Scientist: The surface this binder covers is mostly a helical patch near the N-terminus of NIP7, a 60S ribosome subunit biogenesis protein from leotiomyceta.

The target sequence is MRQLTEQETKTLFEKLANYTGRSLNNLITTSDDPNDRYVFRLHGNRVYYARLSMVNLASAFPRPNILSLGTCLGKFTKGGKFMMHITALDVIAPHARYKVWIKPNGEMPFMYGGNIVKAHIGRWSEDCPEHAGVVVYNMNDTPLGFGISARSSAESKRLEATAVIIFRQADAGEFLRSEDTLFTT

The starting minibinder is EIELDLEDLDGDPIVLDDYDVYEDDDGNIIYSVVVIWFDDDDNLHFRFYYLNADGEILEVKEEVN

The predicted pose of the binder on its target:
């Protein structure tokens, strides 16, 4: 594992801020143990959010099977973009600025990798701009994944029922479809 | 330990203690430190500090998303 470069740091934090807004500060400054803070580390093309003590312990082991002790936030693409993975959901959801609750009829389409259309929308946490990071919940307040708003929440009110409102980025159904690949590579 | 003058920054700047260490062309050890903050208009700012082993600031770069 290594530290992120300047450009990697900028790219990562810009992506995270699109979901968290100013609450990014709270994510970065996790204070449950001031002597063992969370850090961001790159391994291969994947970024991990992990305690510094675990990163240091991982560096001492030649076979790091016990050393996936952090949360994988996602990966850098060859084009230099950062793509968040479903494994990031538990890290970003507590700090998400924009949230959407979808109706029961929208859950299965989303969990099978579909986008969210207007007919699926139940409510928003607040007015959401276009191109913002949005965490998706069912009506029981269970986080289902996240995506990017295709239209603002205000604009969506005048759109047809089949209009795409959220482009899916990641969904919890990925754990069932991709469980062998999420944790092996 | 690195001490930075942040008095001219808006908001609540955060210093990432997770800085990079590298060697310049002359063999000197260089530390790079990242500071981030949001301005009053919610723009995210980055400031990169480059320091020598004695903690002296050699260069400062700023970027805005």
């Amino acid at each position: 594992m290594r530290q992120l470069t300047e450009q990697e740091t900028k790219t990562l934090f810009e992506k995270l801020a699109n979901y968290t807004g100013r609450s990014l500060n709270n994510l970065i400054t996790t204070s449950d143990d001031p002597n063992d803070r969370y850090v961001f580390r790159l391994h291969g093309n994947r970024v991990y959010y992990a305690r510094l003590s675990m990163v240091n312990l991982a560096s001492a082991f030649p076979r790091p099977n016990i050393l996936s002790l952090g949360t994988c936030l996602g990966k850098f693409t060859k084009g230099g973009k950062f793509m968040m993975h479903i494994t990031a959901l538990d890290v970003i959801a507590p700090h998400a600025r924009y949230k959407v609750w979808i109706k029961p009829n929208g859950e299965m389409p989303f969990m099978y990798g579909g986008n969210i259309v207007k007919a699926h929308i139940g409510r928003w946490s607040e007015d959401c701009p276009e191109h913002a990071g949005v965490v998706v919940y069912n009506m029981n307040d269970t986080p289902l994944g996240f995506g990017i708003s295709a239209r603002s929440s205000a604009e969506s009110k005048r759109l047809e029922a089949t209009a795409v409102i959220i482009f899916r980025q990641a969904d919890a159904g990925e754990f069932l479809r991709s469980e062998d690949t999420l944790f092996t590579t | 330990e690195i001490e930075l003058d942040l008095e001219d920054l808006d908001g609540d700047p955060i210093v990432l203690d997770d800085y990079d260490v590298y060697e310049d062309d002359d063999g000197n050890i260089i530390y790079s430190v990242v500071v981030i903050w949001f301005d009053d208009d919610d723009n995210l700012h980055f400031r990169f500090y480059y320091l020598n082993a004695d903690g002296e600031i050699l260069e400062v770069k700023e970027e805005v998303n």

How do they meet?

Colleague: The binder's strands lie across target F13 and its neighbours, while an acidic binder loop reaches target Q3, R37 and R41. All structures and outcomes here are computed, not measured. Each variant is compared with the template, the best design so far.

Scientist: Would D to E at position 20, with D to S at 42, make the binder better?

Colleague: Probably not; predicted binding looks about the same. Position 20 trades a backbone hydrogen bond to target Q3 for packing. S42 gives up salt bridges to target R22 and R97 but hydrogen-bonds to R22, which may compensate. The template stays.

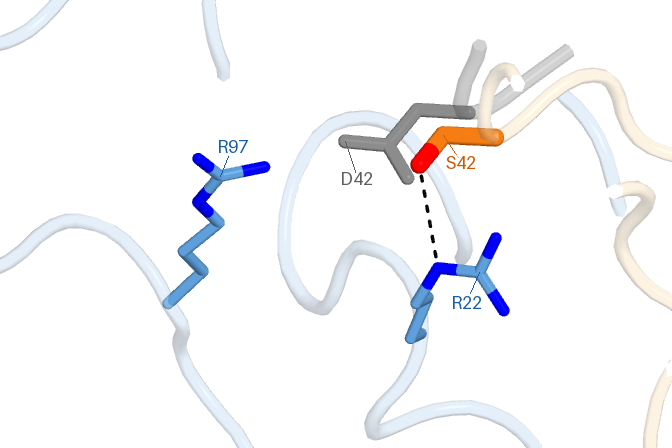
D to S at position 42 beside target R22 and R97, with the old side chain gray, the new one orange and target residues blue. Here and below, any dashes link polar atoms that lie close in one sampled model; the text counts only contacts that most of the models share.

Scientist: Up, down or flat: how does V to I at position 34 affect binding?

Colleague: Up, in the prediction. On the binder's third strand, valine only grazes target T9, whereas isoleucine packs against both T9 and E6. The extra carbon probably fills a gap. This becomes the template.

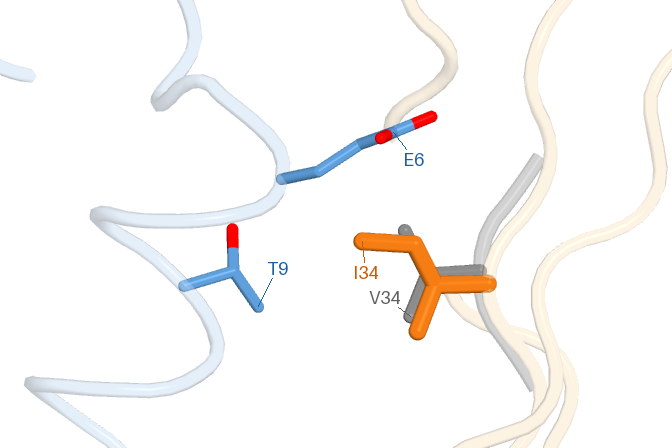
V to I at position 34, with target E6 and T9.

Scientist: Is I to E at position 34 a gain, a loss or neutral?

Colleague: A large predicted loss, with no reliable bound structure. Glutamate would replace that hydrophobic packing with a negative charge beside target E6, so repulsion is plausible. I34 stays.

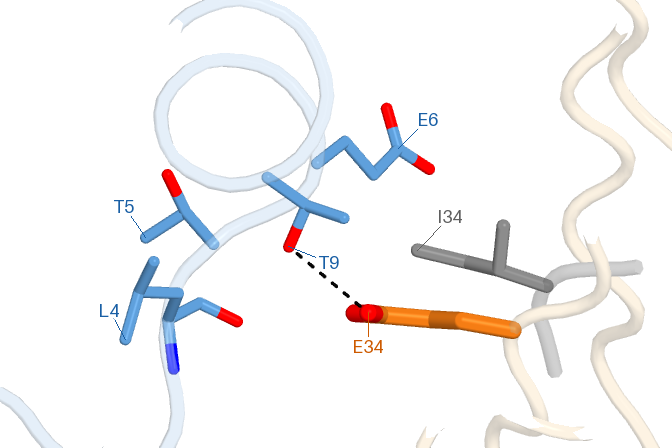
I to E at position 34, with target L4, T5, E6 and T9.

Scientist: Tell me what I to S at position 36, with N to H at 65, does to affinity.

Colleague: It lowers predicted affinity sharply, and the binder cannot be placed with confidence. In the template, I36 rests on target F13 and the terminal N65 on target E14. Small, polar serine would cover an aromatic ring poorly, though either substitution could be responsible. Both are dropped.

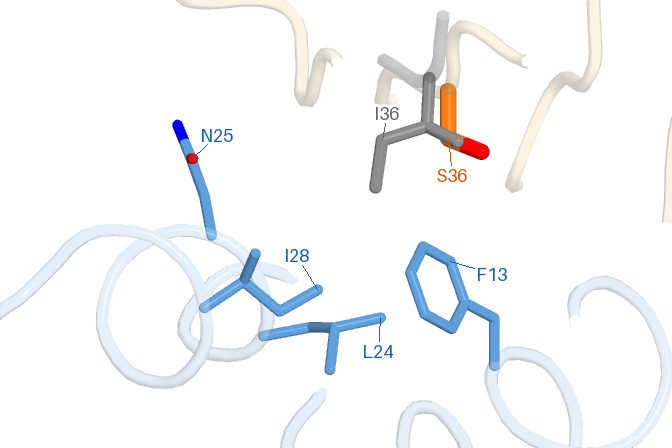
I to S at position 36, with target F13, L24, N25 and I28.

Scientist: Say we put in F to Y at position 48 and N to S at 65. Gain, loss or no real change?

Colleague: A predicted gain, and both carry forward. Position 48, on the fourth strand, still packs against target E6, and 65 against target E14, while binder E63 loses its salt bridge to target K10. These contacts don't explain the improvement.

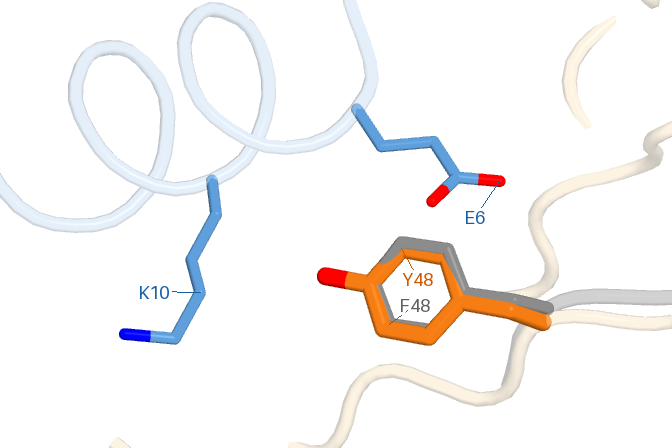
F to Y at position 48, with target E6 and K10.

Scientist: Would Y to N at position 19, with Y to K at 48, help?

Colleague: Probably not; predicted binding looks far worse, with no credible complex. The template has a backbone hydrogen bond from loop residue Y19 to target Q3, and Y48 lying against target E6. Lysine might pair with E6, but it lacks the ring's broad surface and could repel target K10. The blame can't be divided, and neither is kept.

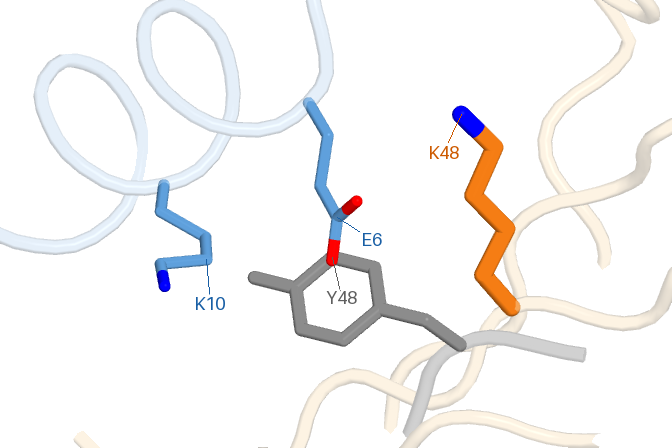
Y to K at position 48, with target E6 and K10.

Scientist: Which way does binding go with I to N at position 14 and D to M at 18?

Colleague: Far down, as modelled. On the first strand, I14 packs against target N25 and T29, which asparagine merely brushes. D18 bonds to target Q3 and forms salt bridges with R37 and R41, whereas uncharged methionine only skims Q3. Either loss could matter, and the template stands.

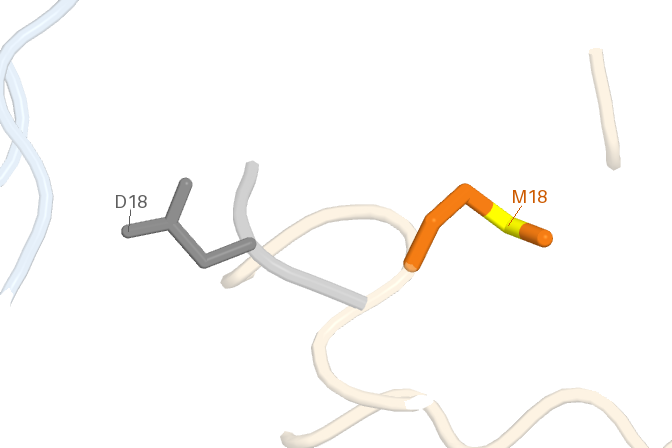
D to M at position 18, with the old binder laid onto the new pose and no target residue close enough to draw.

Scientist: How would you label I to V at position 36 with Y to L at 48?

Colleague: A large predicted loss, so both are discarded. V36 still meets target F13 and L48 still meets target E6, but binder S32 loses its hydrogen bond to E6, and binder Y50 its packing there. Binder D18 also parts from target R37. The smaller side chains may fit less snugly.

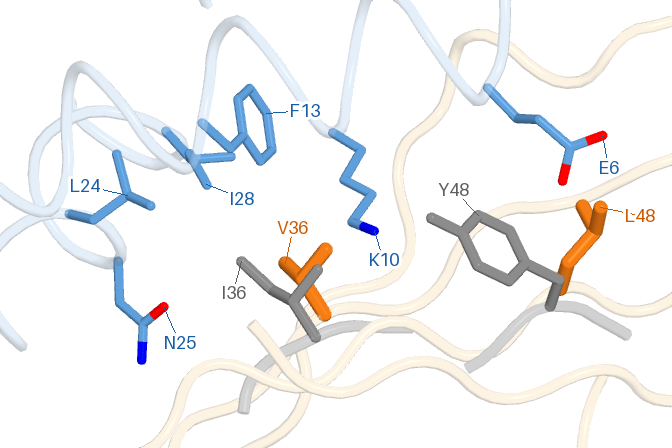
I to V at position 36 and Y to L at 48, with target E6, K10, F13, L24, N25 and I28.

Scientist: What does Y to N at position 19, with E to V at 63, do to affinity?

Colleague: It lowers predicted affinity. N19 loses the backbone bond to target Q3, and the neighbouring binder residues D17 and D18 lose contacts with target R37. V63 packs against target K10 as glutamate does. That hints at the loop as the cause, without isolating it. The template is unchanged.

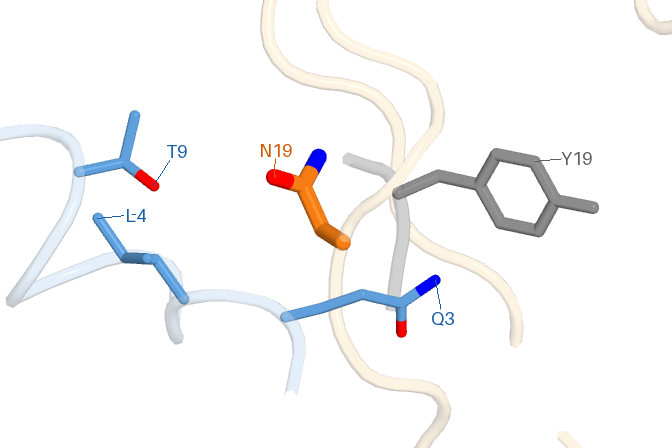
Y to N at position 19, with target Q3, L4 and T9 and the old binder laid onto the new pose.

Scientist: Suppose we introduce Y to L at position 19 and Y to R at 50. What happens?

Colleague: A predicted gain. L19 exchanges the backbone bond to target Q3 for packing on target E6. R50 replaces tyrosine's hydrogen bond and packing at E6 with a salt bridge. The loop lets go of target R37, but binder D20 now makes a backbone-to-backbone hydrogen bond with target L4. Either substitution may contribute, and both enter the template.

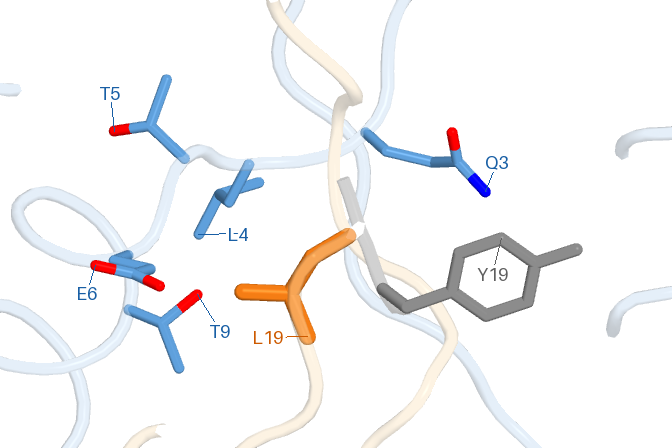
Y to L at position 19, with target Q3, L4, T5, E6 and T9 and the old binder laid onto the new pose.

Scientist: Would F to L at position 46 improve things?

Colleague: Probably not; computed binding is essentially unchanged. On the fourth strand, phenylalanine spans target K10, F13 and E14, while leucine keeps only K10. The ring's wider reach apparently adds little, though the template retains it.

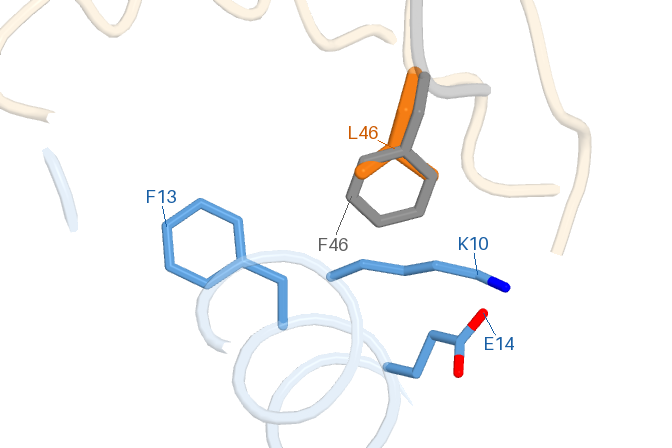
F to L at position 46, with target K10, F13 and E14.

Scientist: Up, down or flat for R to K at position 50?

Colleague: Down, by prediction. Lysine keeps the salt bridge to target E6, but binder S32 loses its hydrogen bond to E6 and binder I14 slips off target T29. Arginine's broad, flat head may hold the arrangement in a way charge alone cannot. R50 stays.

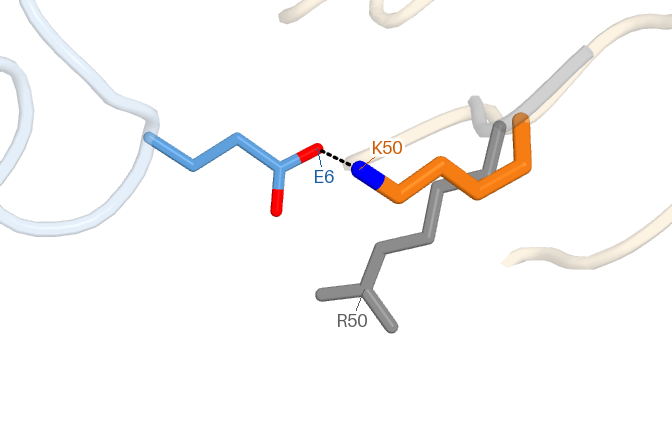
R to K at position 50, with target E6.

Scientist: Gain, loss or neutral for I to K at position 36?

Colleague: A large predicted loss, leaving no dependable binding mode. Isoleucine packs on target F13, near L24 and I28, and burying a charge there is probably costly. This lone substitution shows that the position is sensitive in its own right. I36 remains.

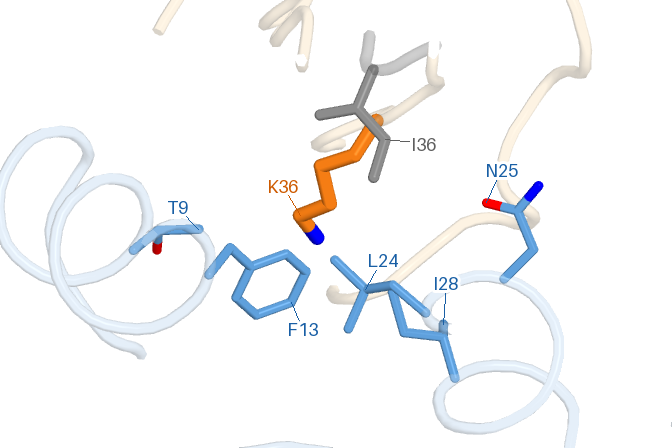
I to K at position 36, with target T9, F13, L24, N25 and I28.

Scientist: What is the effect on affinity of L to I at position 9 with I to D at 29?

Colleague: They raise predicted affinity, and both are carried forward. Neither the loop position 9 nor the strand position 29 touches the target consistently, before or after, so contacts offer no explanation. An effect on the binder's own fold is possible.

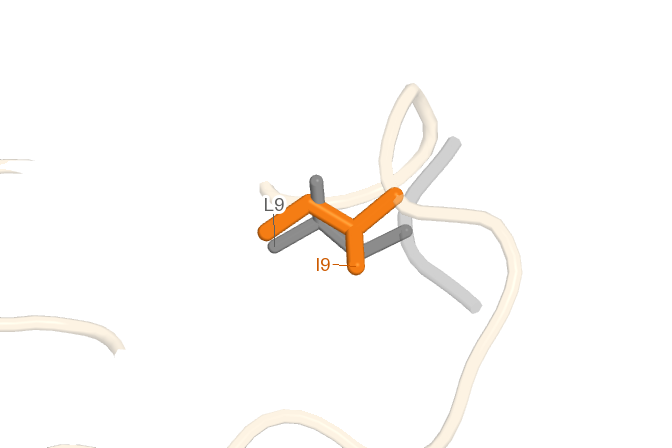
L to I at position 9, with no target residue close enough to draw.

Scientist: Say we make D to T at position 10 and K to E at 61. Any change?

Colleague: No real change is predicted. Neither position has a lasting target contact in either form. Binder D12 gains a backbone bond to target N25, and binder I14 reaches target L24 and I28, without evident benefit. The template holds.

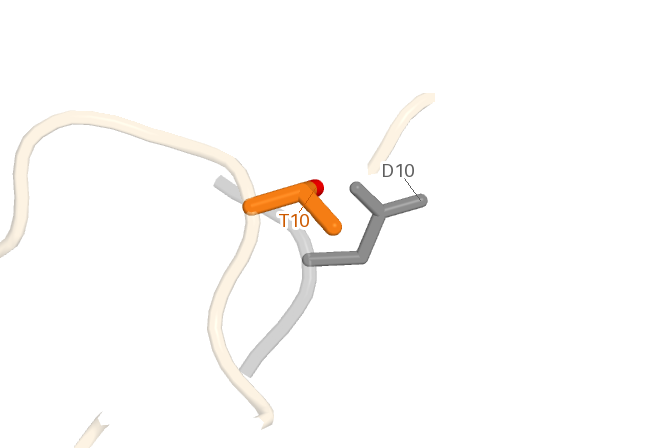
D to T at position 10, with no target residue close enough to draw.

Scientist: Would D to N at position 18, with I to V at 34, make a better binder?

Colleague: Probably not; it is predicted to be worse. N18 loses the salt bridge to target R41 and the hydrogen bond to Q3, and binder D20 loses its backbone pairing with target L4. V34 again only grazes target T9. Valine's earlier showing suggests it bears some of the cost. Neither is adopted.

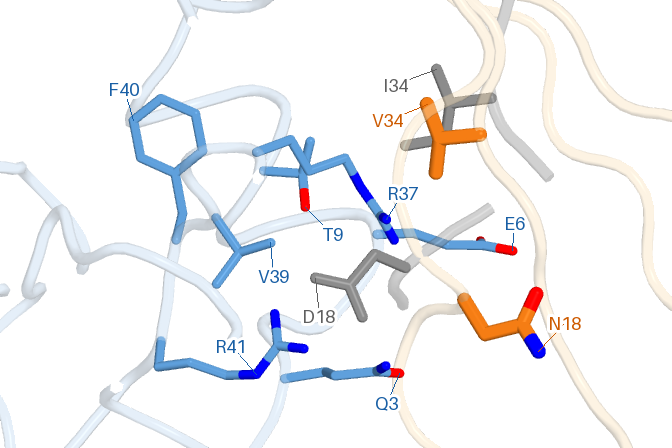
D to N at position 18 and I to V at 34, with target Q3, E6, T9, R37, V39, F40 and R41.

Scientist: Where does binding move with D to P at position 12 and V to L at 21?

Colleague: It stays about flat in the prediction. P12 makes a backbone hydrogen bond to target N25, which aspartate hardly reaches, while position 21 has no steady contact either way. Both loop sites seem tolerant, and the template is retained.

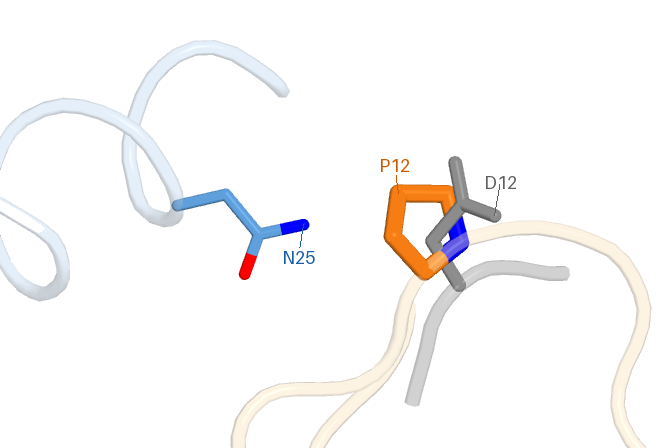
D to P at position 12, with target N25.

Scientist: How do you label D to E at position 42 with L to Q at 44?

Colleague: A large predicted loss, and neither is kept. E42 preserves the salt bridges to target R22 and R97, though not the packing on R22. Q44 swaps leucine's packing on target F13 for a hydrogen bond to its backbone. Since the earlier variant with S42 is tolerated, lost hydrophobic cover at 44 is the likelier cause.

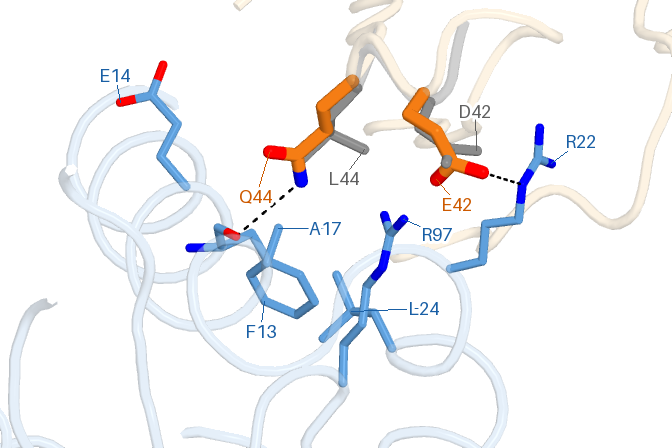
D to E at position 42 and L to Q at 44, with target F13, E14, A17, R22, L24 and R97.

Scientist: Which design is best overall?

Colleague: The template that gains I9 and D29, which also carries L19, I34, Y48, R50 and S65. Its predicted binding is far better than the start's, with a confidently modelled interface.

Its sequence is EIELDLEDIDGDPIVLDDLDVYEDDDGNDIYSVIVIWFDDDDNLHFRYYRLNADGEILEVKEEVS

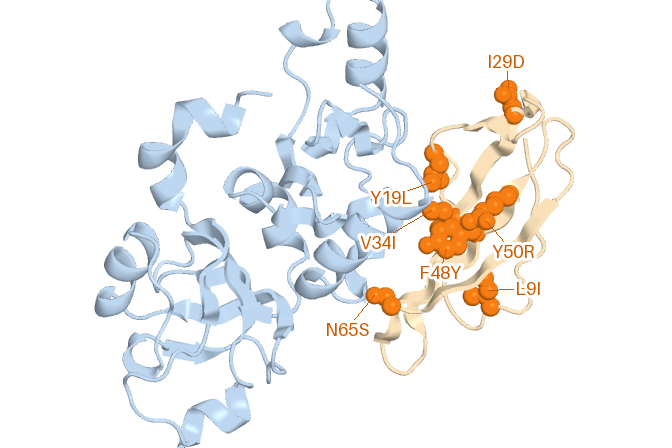
The final complex, with the target pale blue, the binder pale orange and side chains that differ from the start as orange spheres.

Scientist: So what does this target want from a binder?

Colleague: The predictions favor hydrophobic cover for target F13, from binder I36 and probably L44, and isoleucine at 34 against target E6 and T9. Around E6 they prefer arginine to lysine at 50, with support from binder L19, S32 and Y48. Binder D18 facing target R41 and I14 against target N25 and T29 look worth keeping, though neither is changed alone. Binder F38 also packs against target G21, R22, L24 and N25, but is untested. Positions 42 and 46 seem more forgiving. The predictions argue against charge at 34 or 36 and, less directly, against polar residues at 14 or 44 and losing the ring at 48.